Design review of an antibody Fv against a ribosomal subunit interface protein

The most distinctive residue at this site is a phenylalanine that sits on a helix, with charged side chains nearby. It belongs to the target, a ribosomal subunit interface protein from Betaproteobacteria. All structures here are predicted, and each mutation's effect is inferred from modelling rather than measured.

Target sequence: MKIDIRSQGITVSDDLREHIERCVNFGLDWAEHDVDRIVVSLSDINGPRGGNDKRCHLRIPLSRMRDVVIEEVACDLQAAIAHAVDRAAGSLERSLSRQREFGPTPVFSAEE

Starting Fv: VH: QVQLVQSGAEVKKPGASVKVSCKASGYTFTDDYINWVRQAPGQGLEWMGNIDPEDGETNYNEKFKNRVTMTRDTSTSTVYMELSSLRSEDTAVYYCARYPHRYHDYWGQGTLVTVSS VL: DIVMTQSPDSLAVSLGERATINCKSSQSSRLSRRTRLYITWYQQKPGQPPKLLIYWVFVRHSGVPDRFSGSGSGTDFTLTISSLQAEDVAVYYCQNAGVLPFTFGGGTKVEIK

In silico complex, binder last:
């Protein structure tokens, strides 16, 4: 699966890129056949001097259901990324399980 | 500031019940599970169960499921843990802890429950 | 239930030296492909509640010094203190925080040699 990293007001260092990749592999590699790419958007809500609130917006585009979209805000950007990935993994699994558990074609993602 | 404030220490006789409260503040109370963990004197940590404050759904450690009841009051942002049929081995410090997503990040100060005849 | 076994039970380390604490789970398997075993590490000092150090095997909690690190996979997990400080004297616990019931390891007491 591909990881598309976007940023505004944050420099994506090699260390930060490695952290994003590790979190995505840890949390989402089980879904490799269901997910083509993941869009990770990072921003600094409080601006250059305040830097205490970091935002991670994670989107998983899906072809047969609504995209999984998670937003996390934390003082620590690495923590926000890890939380976003875990919530996305949980949301994705619930959506995939509902497709398998219902006899008729699932509709949860279509109704949002 | 996230804060979990527990009720005060209790002394009980064997066979009695105890109800410990945990008041949450500094976050949206219904967003995160609250877990209960106890620690007997000189011993390690033991997970007892948790509650989802949104709907009151609970998960109990099998060891306690017939003696423990966890409830919440969303109007006061408070969870409760009640342990019945107390025995001397239930003497412990009882902690509540917030469980946002696969970790316990904030802990109450602990409530000592002493069970003695 | 997943049993978490910590070793050693106690550890004496000189100031500035590396301390290594191990935690072994009785199972590596996930209940489903989505769920991994989520290992969490806590520090507890006498008379205090536990304090979160590391979650998700390797992520430091906000405010935790970078001398603390977590690693591991499968059934074998490690907490490392790269350069022990006096304030690191405590008991350390691992926990299975992802699969019910959320069982703890037995604890490792870290002391200054």
């Amino acid at each position: 699966m591909k990881i598309d990293i976007r940023s505004q007001g944050i420099t994506v260092s090699d260390d930060l890129r490695e952290h994003i990749e590790r979190c995505v592999n840890f949390g989402l590699d089980w879904a490799e056949h269901d997910v083509d790419r993941i869009v990770v958007s990072l921003s600094d809500i409080n601006g250059p001097r305040g830097g205490n609130d970091k935002r991670c917006h994670l989107r998983i585009p899906l072809s047969r259901m609504r995209d999984v979209v998670i937003e996390e805000v934390a003082c620590d950007l690495q923590a926000a990324i890890a939380h976003a990935v875990d919530r996305a993994a949980g949301s994705l699994e619930r959506s995939l399980s509902r497709q398998r558990e219902f006899g008729p074609t699932p509709v949860f993602s279509a109704e949002e | 500031q996230v804060q979990l404030v527990q009720s005060g220490a209790e002394v009980k006789k064997p066979g009695a019940s105890v109800k410990v409260s945990c008041k949450a503040s500094g976050y949206t109370f219904t967003d995160d599970y609250i877990n209960w963990v106890r620690q007997a004197p000189g011993q390690g940590l033991e997970w007892m169960g948790n509650i989802d404050p949104e709907d009151g759904e609970t998960n109990y450690n099998e060891k306690f499921k017939n003696r423990v009841t966890m409830t919440r009051d969303t109007s006061t942002s408070t969870v409760y843990m009640e342990l019945s049929s107390l025995r001397s081995e239930d003497t412990a410090v009882y902690y509540c802890a917030r469980y946002p997503h696969r970790y316990h990040d904030y802990w109450g100060q602990g409530t000592l429950v002493t069970v003695s005849s | 239930d997943i049993v978490m076994t910590q070793s050693p039970d106690s550890l004496a380390v000189s100031l500035g030296e590396r301390a290594t604490i191990n935690c072994k789970s009785s199972q590596s398997s996930r209940l489903s492909r989505r769920t991994r075993l989520y290992i969490t590490w806590y520090q507890q000092k006498p008379g205090q509640p536990p304090k979160l150090l590391i979650y998700w095997v390797f992520v430091r909690h906000s405010g935790v010094p970078d001398r603390f690190s977590g690693s591991g996979s499968g059934t074998d997990f490690t907490l490392t203190i790269s350069s022990l400080q006096a304030e690191d004297v405590a008991v350390y616990y691992c926990q299975n925080a992802g699969v019910l019931p959320f069982t703890f390891g037995g604890g490792t007491k870290v002391e200054i040699k």

HC and LC mark the binder's heavy and light chains, each numbered sequentially rather than by an antibody scheme. The phenylalanine is target F26, and the starting design surrounds it with LC R36, Y38, V57 and F58. HC CDR-H3 meets target H83 and D86 on another helix, while LC CDR-L1 reaches the acidic target residues D29 and E93. Each variant is compared with the incumbent, the best design up to that point.

1. LC F58K replaces a CDR-L2 phenylalanine that lies against target R22, C23 and F26. Built from the starting design, this variant is predicted to be the weaker binder and is set aside. The model cannot place it reliably, so its contacts are unknown. Lysine probably suits the spot poorly because it gives up a flat, nonpolar ring and brings a positive charge toward target R22.

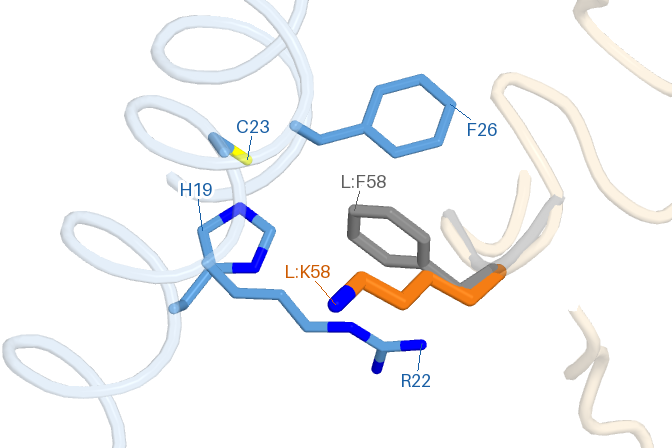
LC F58K laid onto the earlier pose beside target H19, R22, C23 and F26, with the old side chain gray, the new one orange and target residues blue. In every panel, a dashed line is a polar contact in that particular model; the text goes by what most predictions agree on, which may be fewer bonds.

2. LC F58H puts a different ring in place of the same phenylalanine, next to target R22, C23 and F26. Relative to the incumbent, it is predicted to bind worse, and phenylalanine stays. Again no dependable pose emerges. Histidine is smaller and more polar, which suggests that a ring alone is not enough for this patch.

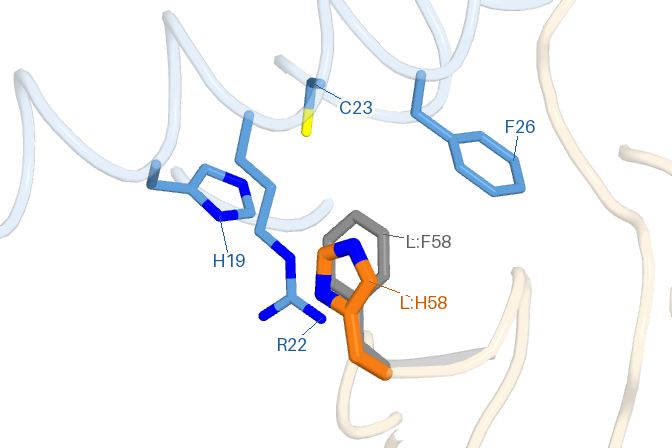
LC F58H laid onto the earlier pose, with target H19, R22, C23 and F26.

3. LC L31P changes a CDR-L1 leucine that has no lasting contact with the target. Swapped into the incumbent, it boosts predicted binding and is carried forward. The proline makes no lasting contact either, although the binder settles into a different position. Proline restricts the backbone and might shape the loop that carries LC R34 and R36, but the contacts do not explain the gain.

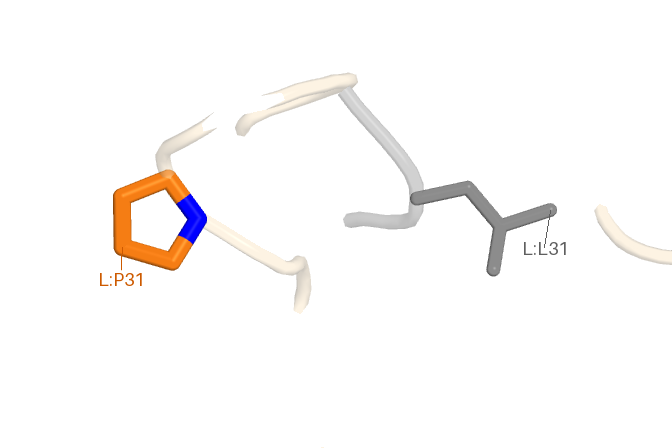
LC L31P, with the old binder laid onto the new pose and no target residue near enough to draw.

4. LC F58L/S62E alters two CDR-L2 positions: the phenylalanine against target R22, C23 and F26, and a serine that only grazes target D76. The variant is predicted to be much the weaker binder, and neither mutation is kept. Its placement is too uncertain to read. Leucine may cover the patch less well than a ring, and glutamate may be repelled by target D76, but this pair cannot separate those effects.

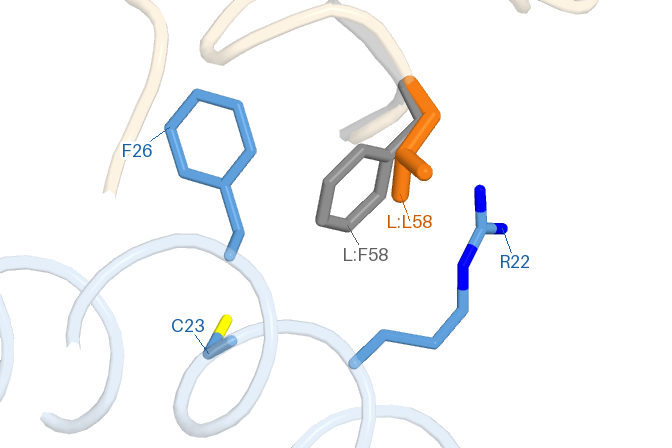
LC F58L from the double variant, laid onto the earlier pose near target R22, C23 and F26.

5. LC W56R replaces the CDR-L2 tryptophan that rests on target F26, A82, V85 and D86. Against the incumbent, it is expected to bind far worse and is dropped. The model finds no convincing arrangement for the complex. Arginine could in principle pair with target D86, but the rest of this surface is nonpolar, and a broad indole spanning both helices is likely hard to replace with a flexible, charged chain.

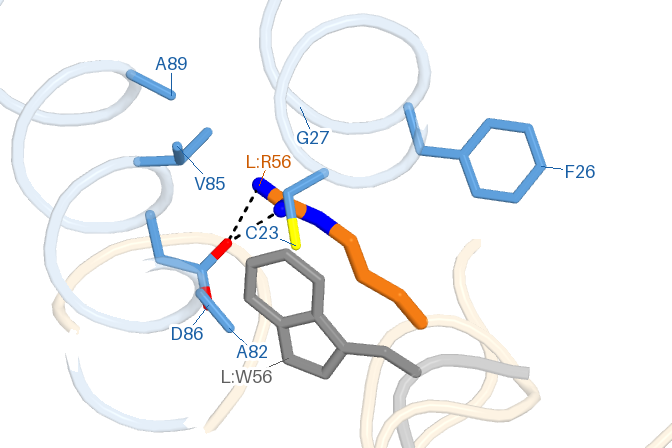
LC W56R with target residues including F26, A82, V85 and D86.

6. LC F58Y adds a hydroxyl to the ring that contacts target R22, C23 and F26. The change severely impairs predicted binding, so the incumbent stands. There is no trustworthy pose to inspect. The hydroxyl may lack room or a hydrogen-bond partner, which would fit a patch that prefers the particular size and nonpolar character of phenylalanine.

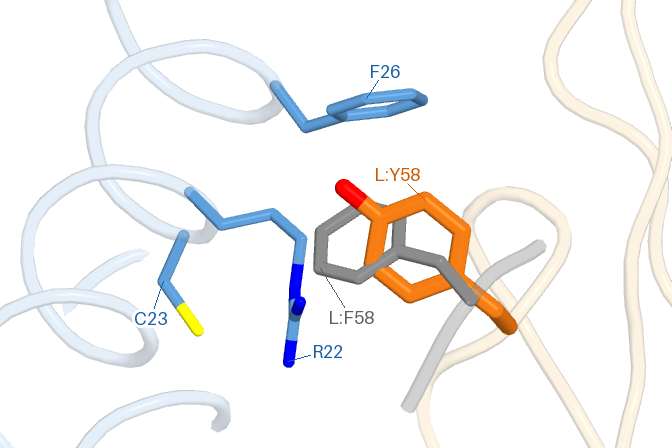
LC F58Y with target R22, C23 and F26.

7. LC L100N changes a CDR-L3 leucine that makes no consistent target contact. The variant is modelled as the stronger binder and becomes the incumbent. The asparagine also stays off the target, but the pose moves. LC R33 gains a salt bridge to target D86 and packs against target A89 and E93, while LC R34 loses its bridge to D86. Any benefit seems indirect, perhaps arising from how CDR-L1 is seated.

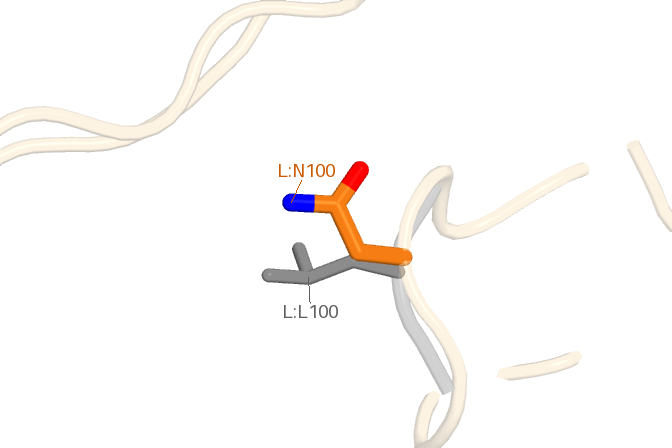
LC L100N, with the old binder laid onto the new pose and no target residue within drawing range.

8. HC Y103R replaces the CDR-H3 tyrosine that hydrogen-bonds to target H83. Relative to the incumbent, it is predicted to bind much worse and is not retained. The arginine forms a salt bridge with target D86 as the binder shifts. LC R34 gains packing on target W30, but LC R33 loses its contacts with target D86, A89 and E93. The new bridge appears to displace an existing one while also costing the bond to H83.

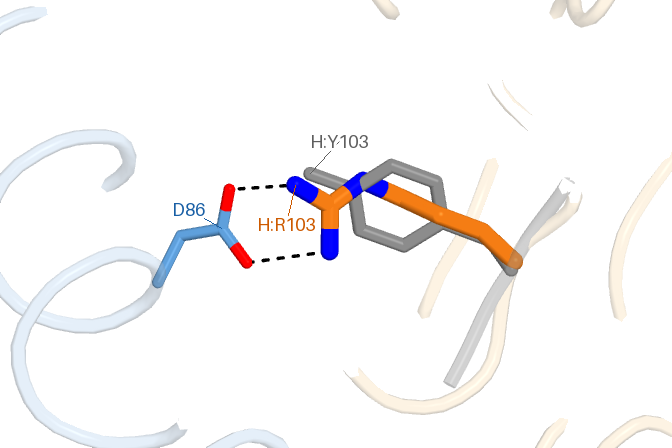
HC Y103R with target D86, the old binder laid onto the new pose.

9. LC R36K/V59I makes two conservative changes. The CDR-L1 arginine packs on target F26, hydrogen-bonds to its backbone and forms a salt bridge with target D29, while the CDR-L2 valine touches target H19. Together the mutations boost predicted binding, and both go forward. Lysine keeps the packing and the bridge without the backbone bond, and isoleucine stays on H19. In the shifted pose, HC Y103 packs on target H83, and LC R34 gains target W30 and a bridge to D86. LC R33 gives up target A89 and its bridges to D86 and E93. The larger isoleucine or this rearrangement could help, but neither mutation can be credited alone.

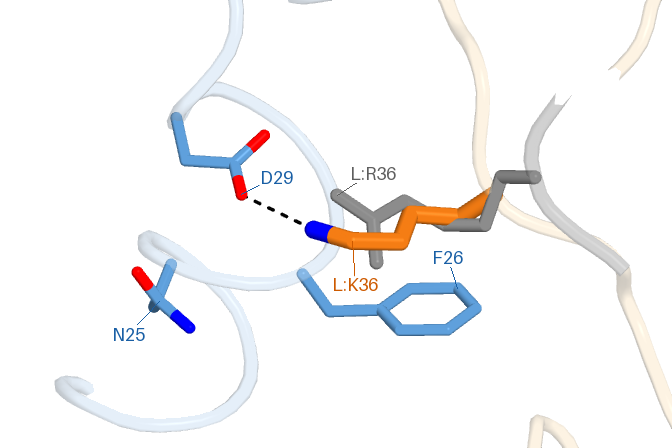
LC R36K from the double variant, with target N25, F26 and D29.

10. HC P100V/LC K36R replaces a CDR-H3 proline that brushes target H83 and R87, and restores arginine where lysine contacts target F26 and D29. This variant is predicted to be the stronger binder and takes over as incumbent. The valine only skims H83, and the arginine makes the same contacts as the lysine. HC H101 gains packing on target R87, LC W56 trades target H83 for V85, and LC Y38 lets go of target D86. Removing proline may let CDR-H3 settle differently, though the share due to each mutation is unknown.

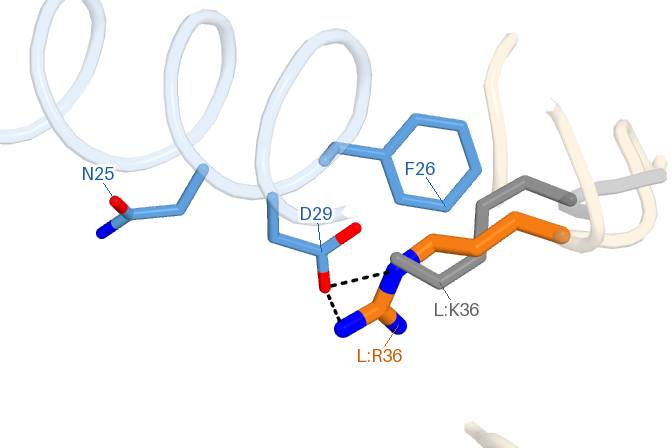
LC K36R from the double variant, with target N25, F26 and D29.

11. LC R34F replaces a CDR-L1 arginine that forms salt bridges with target D86 and E93 and packs against A89 and E93. Compared with the incumbent, it is expected to bind worse, so arginine remains. The phenylalanine keeps only the packing on E93, and HC Y103 loses its packing on target H83. A neutral ring cannot pair with the carboxylates, which is the likely cost.

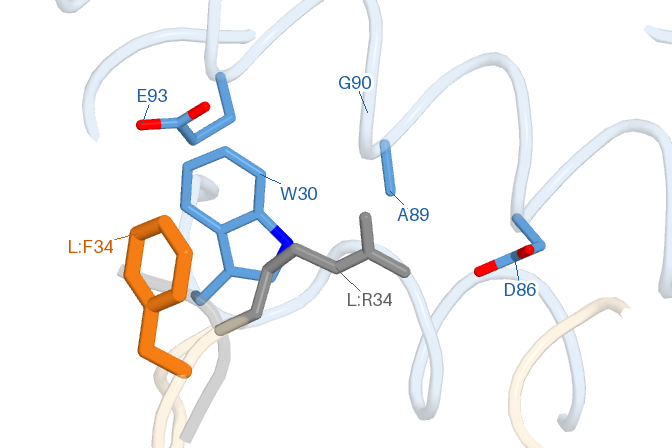
LC R34F with target W30, D86, A89, G90 and E93.

12. LC R33H/Y38V changes two CDR-L1 residues. The arginine lies on target W30 and E93, close to the like charge of target R100, and the tyrosine lies on target F26. The pair sharply impairs predicted binding and is discarded. Yet the histidine touches target W30, D86, A89, G90 and E93, with a backbone hydrogen bond to E93, and the valine still reaches F26. These contacts do not account for the drop. Less bulk beside F26 or less positive charge near the acids could each contribute.

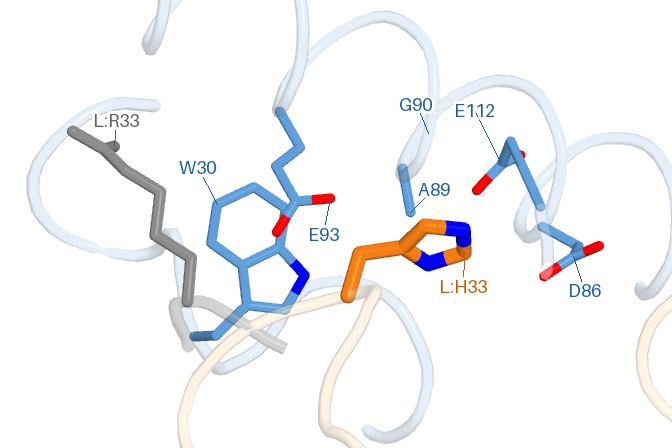
LC R33H from the double variant, with the old binder laid onto the new pose and target residues including W30, D86, A89, G90 and E93.

13. LC F58L, this time alone, replaces the ring that now rests on target R22 and F26. The variant is computed to be by far the weaker binder and is not adopted. Leucine holds R22 but loses F26, and the pose shifts. LC I59 moves from target H19 to R22, HC Y103 loses its packing on target H83, and LC R33 gains a bridge to target E93. Hydrophobicity alone seems insufficient: with the lysine, histidine and tyrosine results, this points to a need for phenylalanine's flat, nonpolar shape.

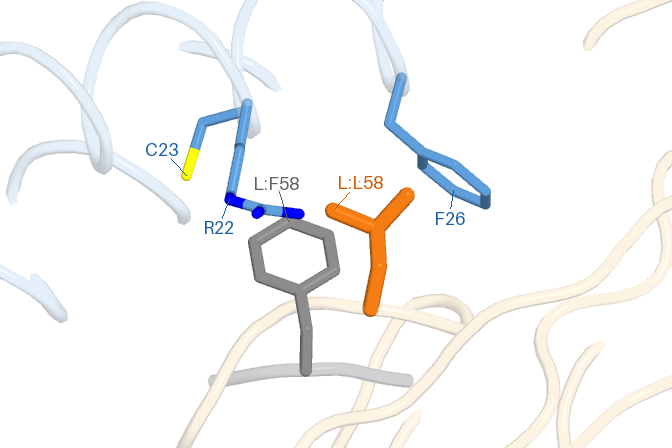
LC F58L with target R22, C23 and F26.

14. HC R102E reverses the charge of the CDR-H3 arginine that forms a salt bridge with target D86. Relative to the incumbent, it is predicted to bind far worse and is left out. The glutamate finds no stable partner, and neighbouring HC H101 loses both its hydrogen bond and its packing with D86, although LC Y38 regains a hydrogen bond there. Repulsion between the carboxylates plausibly loosens this part of the loop.

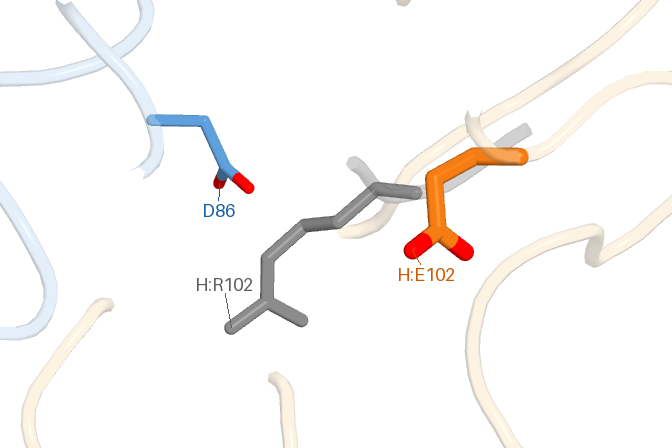
HC R102E with target D86.

The best design is the incumbent from variant 10, carrying HC P100V and LC L31P/V59I/L100N, with LC R36 back as it began. Its modelled interface is confident, and it is predicted to bind far better than the starting design.

Final Fv: VH: QVQLVQSGAEVKKPGASVKVSCKASGYTFTDDYINWVRQAPGQGLEWMGNIDPEDGETNYNEKFKNRVTMTRDTSTSTVYMELSSLRSEDTAVYYCARYVHRYHDYWGQGTLVTVSS VL: DIVMTQSPDSLAVSLGERATINCKSSQSSRPSRRTRLYITWYQQKPGQPPKLLIYWVFIRHSGVPDRFSGSGSGTDFTLTISSLQAEDVAVYYCQNAGVNPFTFGGGTKVEIK

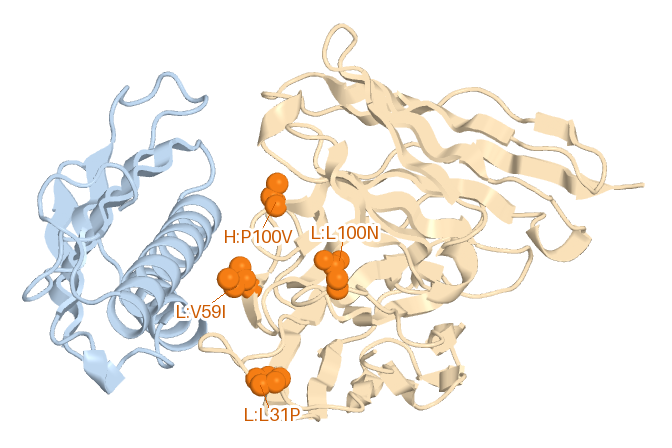
The whole final complex, with the target pale blue, the binder pale orange and side chains that differ from the start as orange spheres.

The predictions favor a binder that covers target F26 and its neighbours with aromatic and nonpolar side chains. That means phenylalanine at LC 58 against target R22 and F26, and tryptophan at LC 56 across target C23, F26, A82, V85 and D86. LC Y38, V57 and I59 complete this surface, though none is tested alone.

Around that patch, the predictions favor positive charge facing the target's acids: HC R102 at D86, LC R34 at D86 and E93, and a long basic side chain at LC 36 for D29. HC H101 bonds to target D86, and tyrosine is preferred to arginine at HC 103, opposite target H83. Positions with no steady contact also deserve attention, since LC P31 and N100 each improve predicted binding.

The modelling argues against lysine, histidine, leucine or tyrosine at LC 58, arginine at LC 56, phenylalanine at LC 34, glutamate at HC 102 and the LC R33H/Y38V pair. It also cautions against judging a mutation by a new salt bridge or extra contacts without checking what the rest of the interface gives up.